Engineer: The target is a DUF3575 domain-containing protein from Roseivirga, possibly just one domain of it. What is the site like?

Analyst: Strands and short helices form a largely hydrophobic surface, bordered by polar loops. All structures and outcomes here are computed, and none is measured.

Engineer: The target sequence is: MMKYLFSLYFSLLFSLNLRAQYVQEQPDSTSSNFPSFSIKYFPSHLVGHFPSHLFGAELMLNESLSLEGRYGRLIDRDVYDYDQTYYFNKSGFKSSLMLKLYMNKADLKKGAVASIFDSDGRDETFQPYLGVEFFYNQINHDRERTYKLSCGAACSYYSETVYGLTQNRWGGRLHLGFITPVAGPVFLDCSVGLGLMKWRVIADDRKPEDYEHQYGYNLEEDGGQSVIPAADLNIKVLFRIFR

The starting design, a helical minibinder, is: SRKEKREKYKKHQKKLKELLKVLIKAAEKKIKEFEDVVEEYKDDLDDDEAVKKIKKALYRLIRDIAILLALYLIGALDNDDLIDAIVKYVKENF

In silico complex, binder last:
């Protein structure tokens, strides 16, 4: 009984929101026949310490608003020389959802930033947007570690081990981006995102009992969690599937 | 093996450097094309049509640079045939 009252309450709220959105006062344009669905590949995620084959899909919810989902699997590949020691045997996934607002189809006041993306110059080349992203990534890899061990009052030696890590990263970002045509049904979707993430590391490292204590913070050696900035540069190749 | 991965890494880095040289030359050409548009209209900045032409040229430059960046990033897939195809495409279209 209580669940049906809750559902009715949401239906009323949804109906009120639909009434507020029902009236379209703007004149029709041929650009309003936009594709409802697109698929994407993210070449910008082929670099970094945790490269991935990352795919996405975007569904237009109305003339200005869309939802983009993305999912990818990590590639076990060394992008940097550093990765051979500290980020090897990579596996895991990346995922996110982004709500996108296209500015050239939204009723927004002009400002200094918006003047760069003025509509009179962008009907051929640009569809600028703002986005809000929520993401979750799980990263598994190995790492080498060197321990300094004591063998007496003035005696030290080093031991090298390999151990496993799991990194869970989740958070949110705000994006500024644009879409531009390339050829036929192929477009580029580019954005820069900034935000915050929770960074949790589980280190499967069996420390020797007699190692010298290392002073300094290193989450990838000791495990733990922190809140840090999260940036993302996206260059996406998209294919618009009309209707 | 890690030794095989290191040798593959070195080979791929050499091929990426060759790709980067081709992409930089293409970018320099597109930057020059934009600079020529600015030079043509720089004394007419009070004219709305001149400003529109400079603005359109800037958008085309941004698009072209984004395409070149995407092609470089795709080269990170460590596929020699794909890198060769990218080089051919850039030389033919840029």
């Amino acid at each position: 009984m209580m669940k049906y009252l809750f559902s009715l309450y949401f239906s009323l709220l949804f109906s009120l929101n639909l009434r507020a959105q029902y009236v379209q006062e703007q004149p029709d344009s041929t650009s309003s026949n936009f594709p409802s669905f697109s698929i994407k590949y993210f070449p910008s995620h082929l670099v970094g310490h945790f490269p991935s084959h990352l795919f996405g899909a975007e569904l237009m919810l109305n003339e200005s608003l869309s939802l983009e989902g993305r999912y990818g699997r990590l590639i076990d590949r060394d992008v940097y020389d550093y990765d051979q020691t500290y980020y090897f045997n990579k596996s895991g996934f990346k995922s996110s959802l982004m709500l996108k607002l296209y500015m050239n189809k939204a009723d927004l006041k002009k400002g200094a930033v918006a003047s760069i993306f003025d509509s009179d110059g962008r009907d051929e080349t640009f569809q600028p947007y703002l986005g809000v992203e929520f993401f979750y990534n799980q990263i598994n890899h190995d790492r080498e570690r060197t321990y300094k061990l004591s063998c007496g009052a003035a005696c030290s030696y080093y031991s090298e081990t390999v151990y496993g890590l799991t990194q869970n990263r989740w958070g949110g970002r705000l994006h500024l981006g644009f879409i531009t045509p390339v050829a036929g049904p192929v477009f580029l979707d580019c954005s820069v995102g900034l935000g915050l993430m929770k960074w949790r590391v589980i280190a499967d490292d069996r420390k020797p009992e007699d190692y010298e204590h290392q002073y300094g913070y290193n989450l990838e050696e000791d495990g733990g969690q922190s809140v840090i900035p999260a940036a993302d540069l996206n260059i996406k190749v998209l294919f618009r599937i009309f209707r | 093996s890690r030794k095989e991965k290191r040798e593959k890494y070195k080979k791929h880095q050499k091929k990426l450097k060759e790709l980067l040289k081709v992409l930089i030359k293409a970018a320099e050409k597109k930057i020059k094309e934009f600079e020529d548009v600015v030079e043509e209209y720089k004394d007419d900045l009070d004219d709305d049509e001149a400003v529109k032409k400079i603005k359109k040229a800037l958008y085309r430059l941004i698009r072209d640079i984004a395409i070149l960046l995407a092609l470089y990033l795709i080269g990170a897939l460590d596929n020699d045939d794909l890198i060769d195809a990218i080089v051919k495409y850039v030389k033919e279209n840029f």

The first candidate is p.Arg2Ala, in helix 1. What happens?

Analyst: Arg2 forms a salt bridge with target Glu144 and a hydrogen bond to the target's Gln84 backbone. Predicted affinity decreases with the change. Alanine makes no steady contact, so losing those polar links probably explains it.

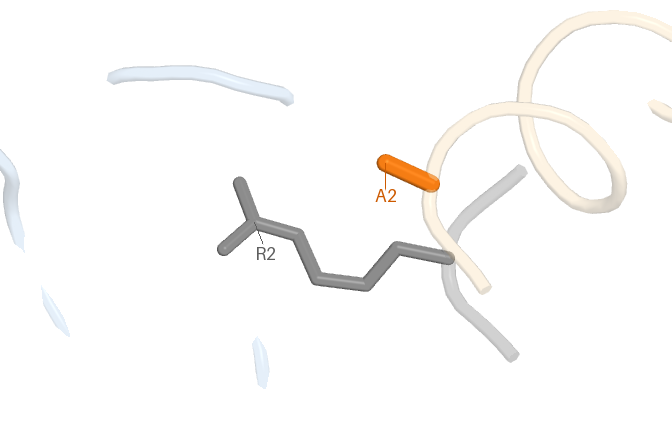
Position 2 in p.Arg2Ala, with the old side chain gray, the new one orange, and no target residue near enough to appear in blue. Here and below, any dashes link polar atoms that lie close in one sampled model; some don't hold up in repeat predictions, and the text doesn't count them.

Engineer: What about p.Leu73Val, in helix 2?

Analyst: Leu73 rests against target Pro43, Ser44, Val47 and Ile235. Computed binding goes down. The binder shifts, and valine keeps only Pro43 and Ser44, apparently too short to span the patch.

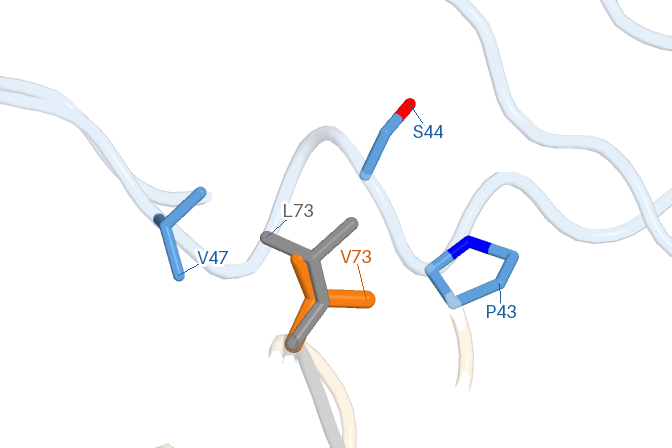
The p.Leu73Val change beside target Pro43, Ser44 and Val47.

Engineer: And p.Ala70Glu, one turn earlier?

Analyst: Ala70 grazes target Pro43, Leu188 and Ile235. This change is predicted to weaken binding greatly. No reliable pose emerges, but a larger, charged side chain plausibly cannot fit among those hydrophobic residues.

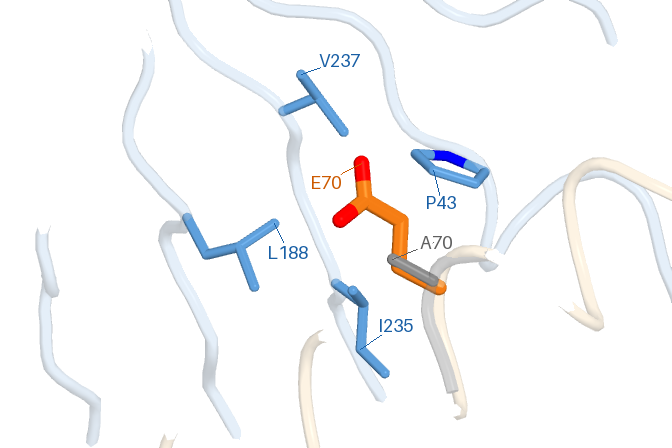
The p.Ala70Glu change laid onto the earlier pose, near target Pro43, Leu188, Ile235 and Val237.

Engineer: How do p.Tyr9Met, p.Ile62Glu and p.Ile67Leu fare together?

Analyst: Tyr9, in helix 1, lies against target Val79, Tyr80 and Asp81, hydrogen-bonding to the last one's backbone. In helix 2, Ile62 meets target Phe178, and Ile67 meets Val182 and Leu188. Predicted affinity decreases. In a shifted pose, Met9 touches only target Asp78, Glu62 pairs with Arg122, and Leu67 keeps just Val182. Lost packing may outweigh the new salt bridge, though no single change can be blamed.

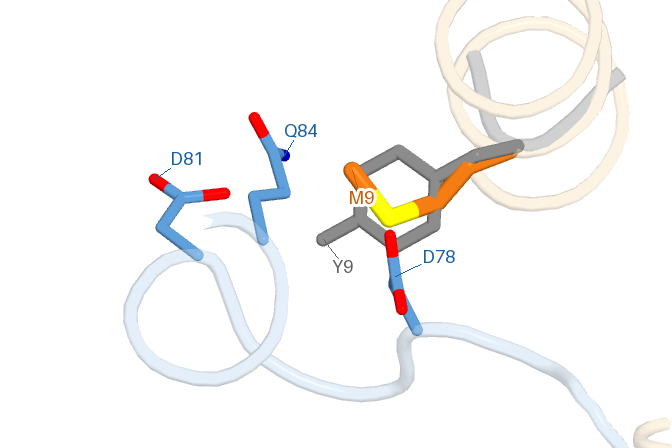
The p.Tyr9Met change near target Asp78, Asp81 and Gln84.

Engineer: What does p.Ile74Val do?

Analyst: Ile74, in helix 2, contacts target Pro43. Computed binding stays about level. Valine keeps that contact, suggesting the extra carbon adds little. The starting design remains the running best.

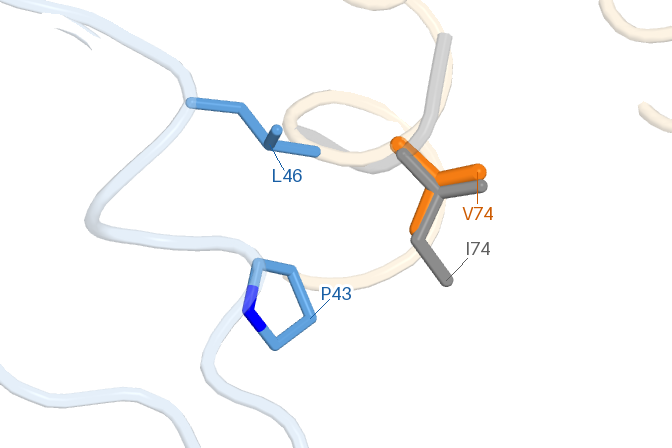
The p.Ile74Val change beside target Pro43 and Leu46.

Engineer: And p.Lys55Leu?

Analyst: Lys55, in helix 2, donates a hydrogen bond to the target's Ser115 backbone. The change is predicted to weaken binding. Leucine touches target Ile116 instead, the pose moves, and binder Tyr59 loses its bond to that residue's backbone. These polar links may hold the helix in position.

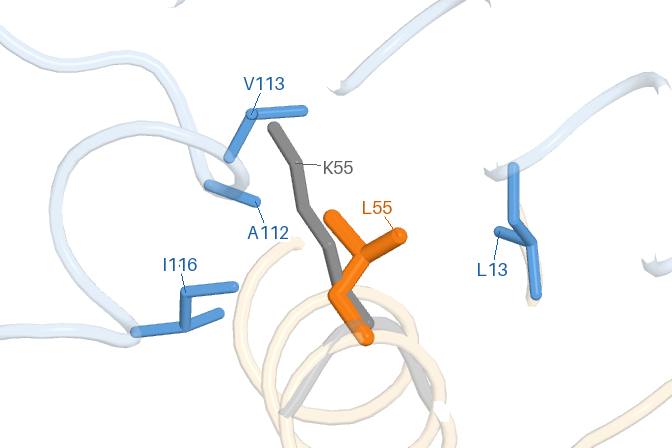
The p.Lys55Leu change near target Ala112, Val113 and Ile116.

Engineer: Next is p.Ala66Thr, also in helix 2.

Analyst: Ala66 only brushes target Leu188, Cys190 and Ile235. Predicted affinity is essentially unchanged. Threonine settles against Leu188, perhaps gaining too little to offset placing a hydroxyl in nonpolar surroundings.

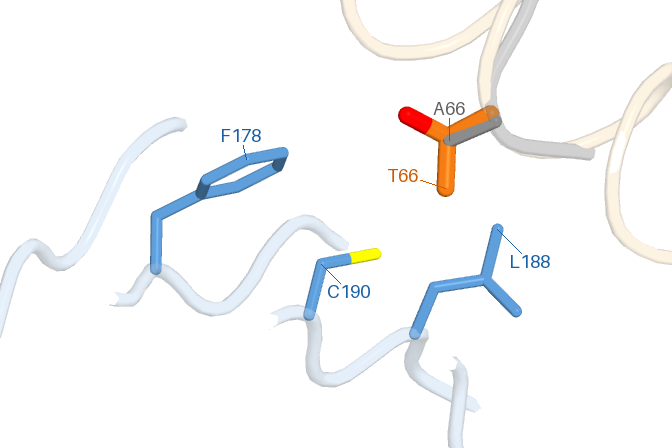
The p.Ala66Thr change near target Phe178, Leu188 and Cys190.

Engineer: What of p.Tyr9Trp, p.Glu40Lys and p.Leu73Phe combined?

Analyst: Tyr9 lines target residues 79 to 81, Glu40 in helix 1 has no lasting contact, and Leu73 covers target Pro43, Ser44, Val47 and Ile235. Computed binding goes up, making this the running best. Trp9 hydrogen-bonds to the target's Val79 backbone while lying against Tyr80 and Asp81. Phe73 keeps leucine's partners, and Lys40 stays unengaged. Larger rings may cover the surface better, but the contributions cannot be separated.

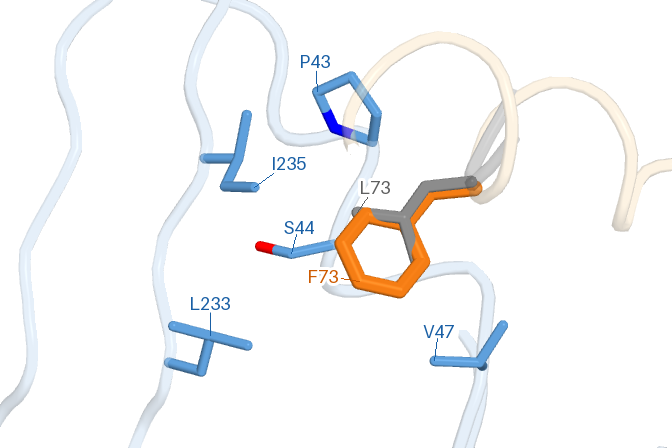
The p.Leu73Phe change among target Pro43, Ser44, Val47 and Ile235.

Engineer: On that design, what does p.Leu77Phe do?

Analyst: Leu77, in the loop after helix 2, leans on target Leu46. Predicted affinity decreases. Phenylalanine keeps Leu46 and adds target His53 as the binder shifts, so the contacts do not explain the decline.

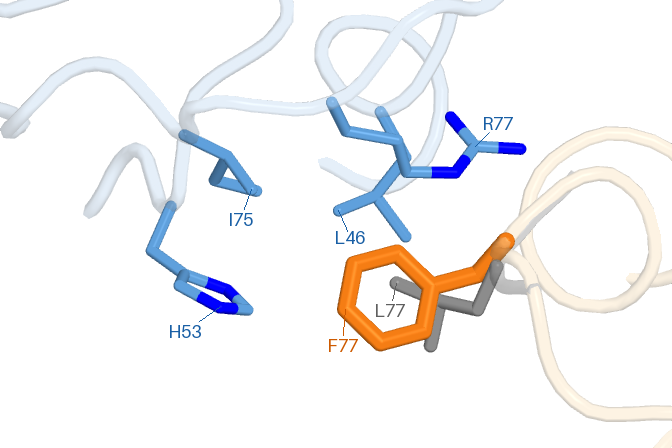
The p.Leu77Phe change near target Leu46, His53 and Arg77.

Engineer: And p.Ala66Met?

Analyst: Ala66 still sits loosely by target Leu188, Cys190 and Ile235. The change is predicted to strengthen binding and joins the running best. Methionine presses against Cys190; its long, flexible, nonpolar chain probably fills space that alanine and threonine leave open.

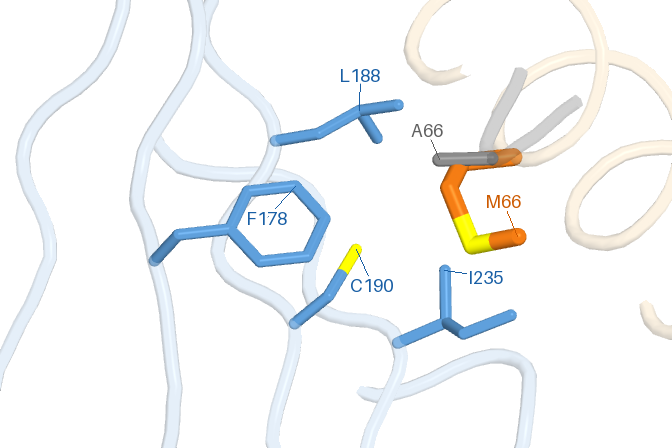
The p.Ala66Met change among target Phe178, Leu188, Cys190 and Ile235.

Engineer: How about p.Ile74Phe?

Analyst: Ile74 has target Pro43 as its partner. Predicted affinity increases, and the change is carried forward. The ring keeps Pro43 and reaches target Phe10, Tyr41 and Val237, likely burying hydrophobic surface beyond the reach of isoleucine or valine.

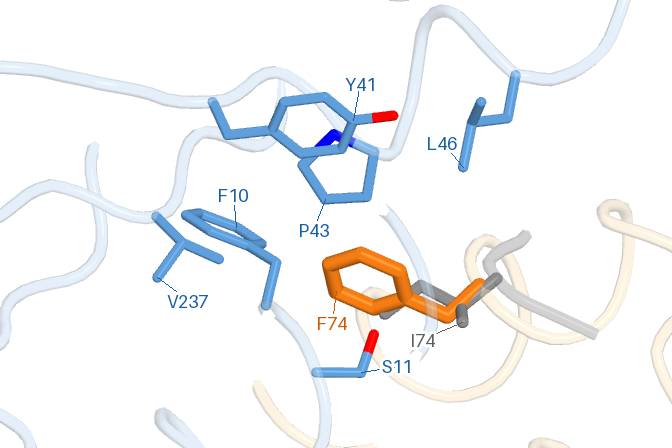
The p.Ile74Phe change among target Phe10, Tyr41, Pro43 and Val237.

Engineer: What follows from p.Tyr89Phe, in helix 3?

Analyst: Tyr89 has no stable contact with the target. Computed binding holds roughly steady, so the running best stands. Phenylalanine makes none either, which suggests the hydroxyl matters little.

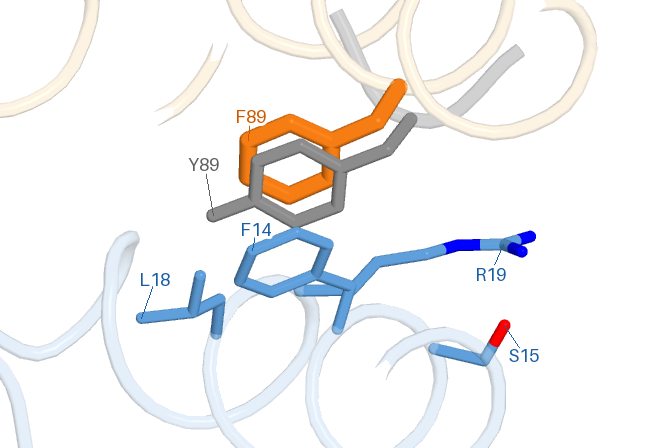
The p.Tyr89Phe change with target Phe14, Ser15, Leu18 and Arg19.

Engineer: What if p.Tyr89Phe comes with p.Ala76Tyr?

Analyst: Tyr89 is unengaged, while Ala76, ending helix 2, touches target Leu46 and hydrogen-bonds through its backbone to target Arg77. The pair is predicted to strengthen binding, and both enter the running best. Tyr76 keeps those contacts and adds target Val47. The pose shifts, with binder Arg6 switching its salt bridge from target Asp81 to Asp78. Since p.Tyr89Phe alone is neutral, Tyr76 probably supplies the gain through broader packing.

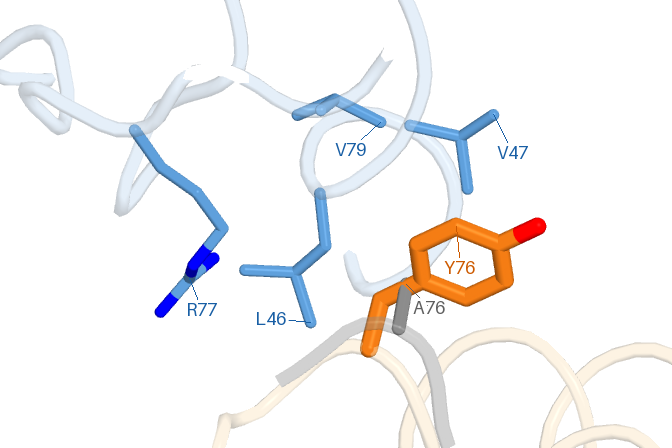
The p.Ala76Tyr change beside target Leu46, Val47, Arg77 and Val79.

Engineer: And p.Arg63Leu with p.Asn79His?

Analyst: Arg63, in helix 2, lies against target Thr180; Asn79, in the binder's loop, has no steady partner. Computed binding goes down sharply. Leu63 merely skims target Thr180, Pro181, Val182 and Leu188, and His79 stays unengaged. The binder moves, and its Arg6 returns from target Asp78 to Asp81. Arginine's reach may matter, but neither change is isolated.

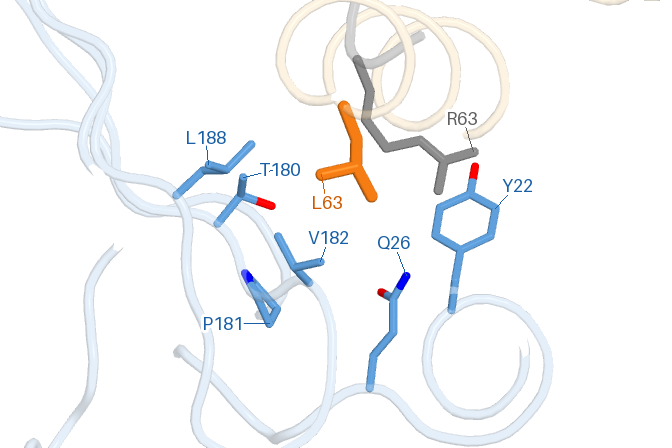
The p.Arg63Leu change near target Thr180, Pro181, Val182 and Leu188.

Engineer: What about p.Phe74Glu?

Analyst: In the running best, Phe74 nestles against target Tyr41, Pro43 and Val237. Predicted affinity decreases. In a shifted pose, glutamate keeps Pro43 and hydrogen-bonds to target Ser11, probably a poor trade for the ring's hydrophobic packing.

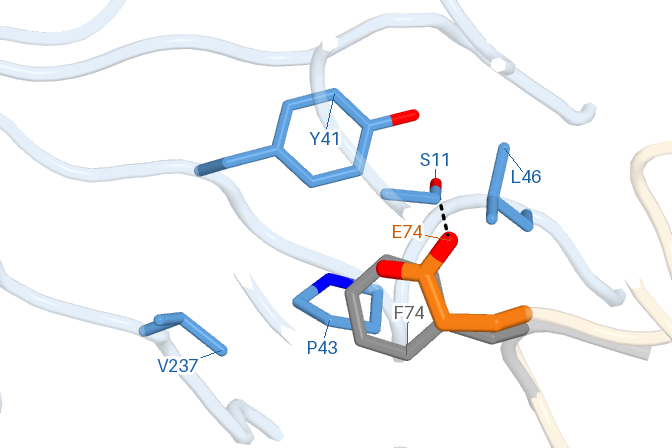
The p.Phe74Glu change near target Ser11, Tyr41, Pro43 and Val237.

Engineer: Which design is best overall?

Analyst: The one carrying p.Tyr9Trp, p.Glu40Lys, p.Ala66Met, p.Leu73Phe, p.Ile74Phe, p.Ala76Tyr and p.Tyr89Phe. Its predicted affinity is far above the start's, and its modelled interface is confident.

Its sequence is: SRKEKREKWKKHQKKLKELLKVLIKAAEKKIKEFEDVVEKYKDDLDDDEAVKKIKKALYRLIRDIMILLALYFFGYLDNDDLIDAIVKFVKENF

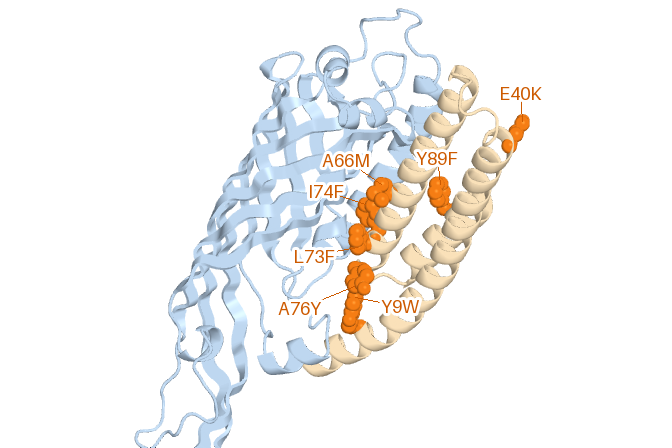
The final complex, with the target pale blue, the binder pale orange, and side chains differing from the start as orange spheres.

Engineer: So what does this target want from a binder?

Analyst: The predictions favor a hydrophobic face on helix 2: Met66 against target Phe178 and Cys190, Phe74 against Tyr41, Pro43 and Val237, and Tyr76 over Leu46 and Val47. Position 73 suits leucine or phenylalanine, while Ile62, Ile67, Leu69 and Leu77 complete the packing.

Around that face, they favor binder Arg2 and Arg6 near target Asp76 and Asp78, an aromatic ring at 9 by target Val79, and binder Lys55 and Tyr59 hydrogen-bonding to the target backbone around residues 115 to 118. More tentatively, they favor keeping Arg63. They disfavor glutamate at 70 or 74, valine at 73, phenylalanine at 77, and removing the positive side chains at 2 or 55.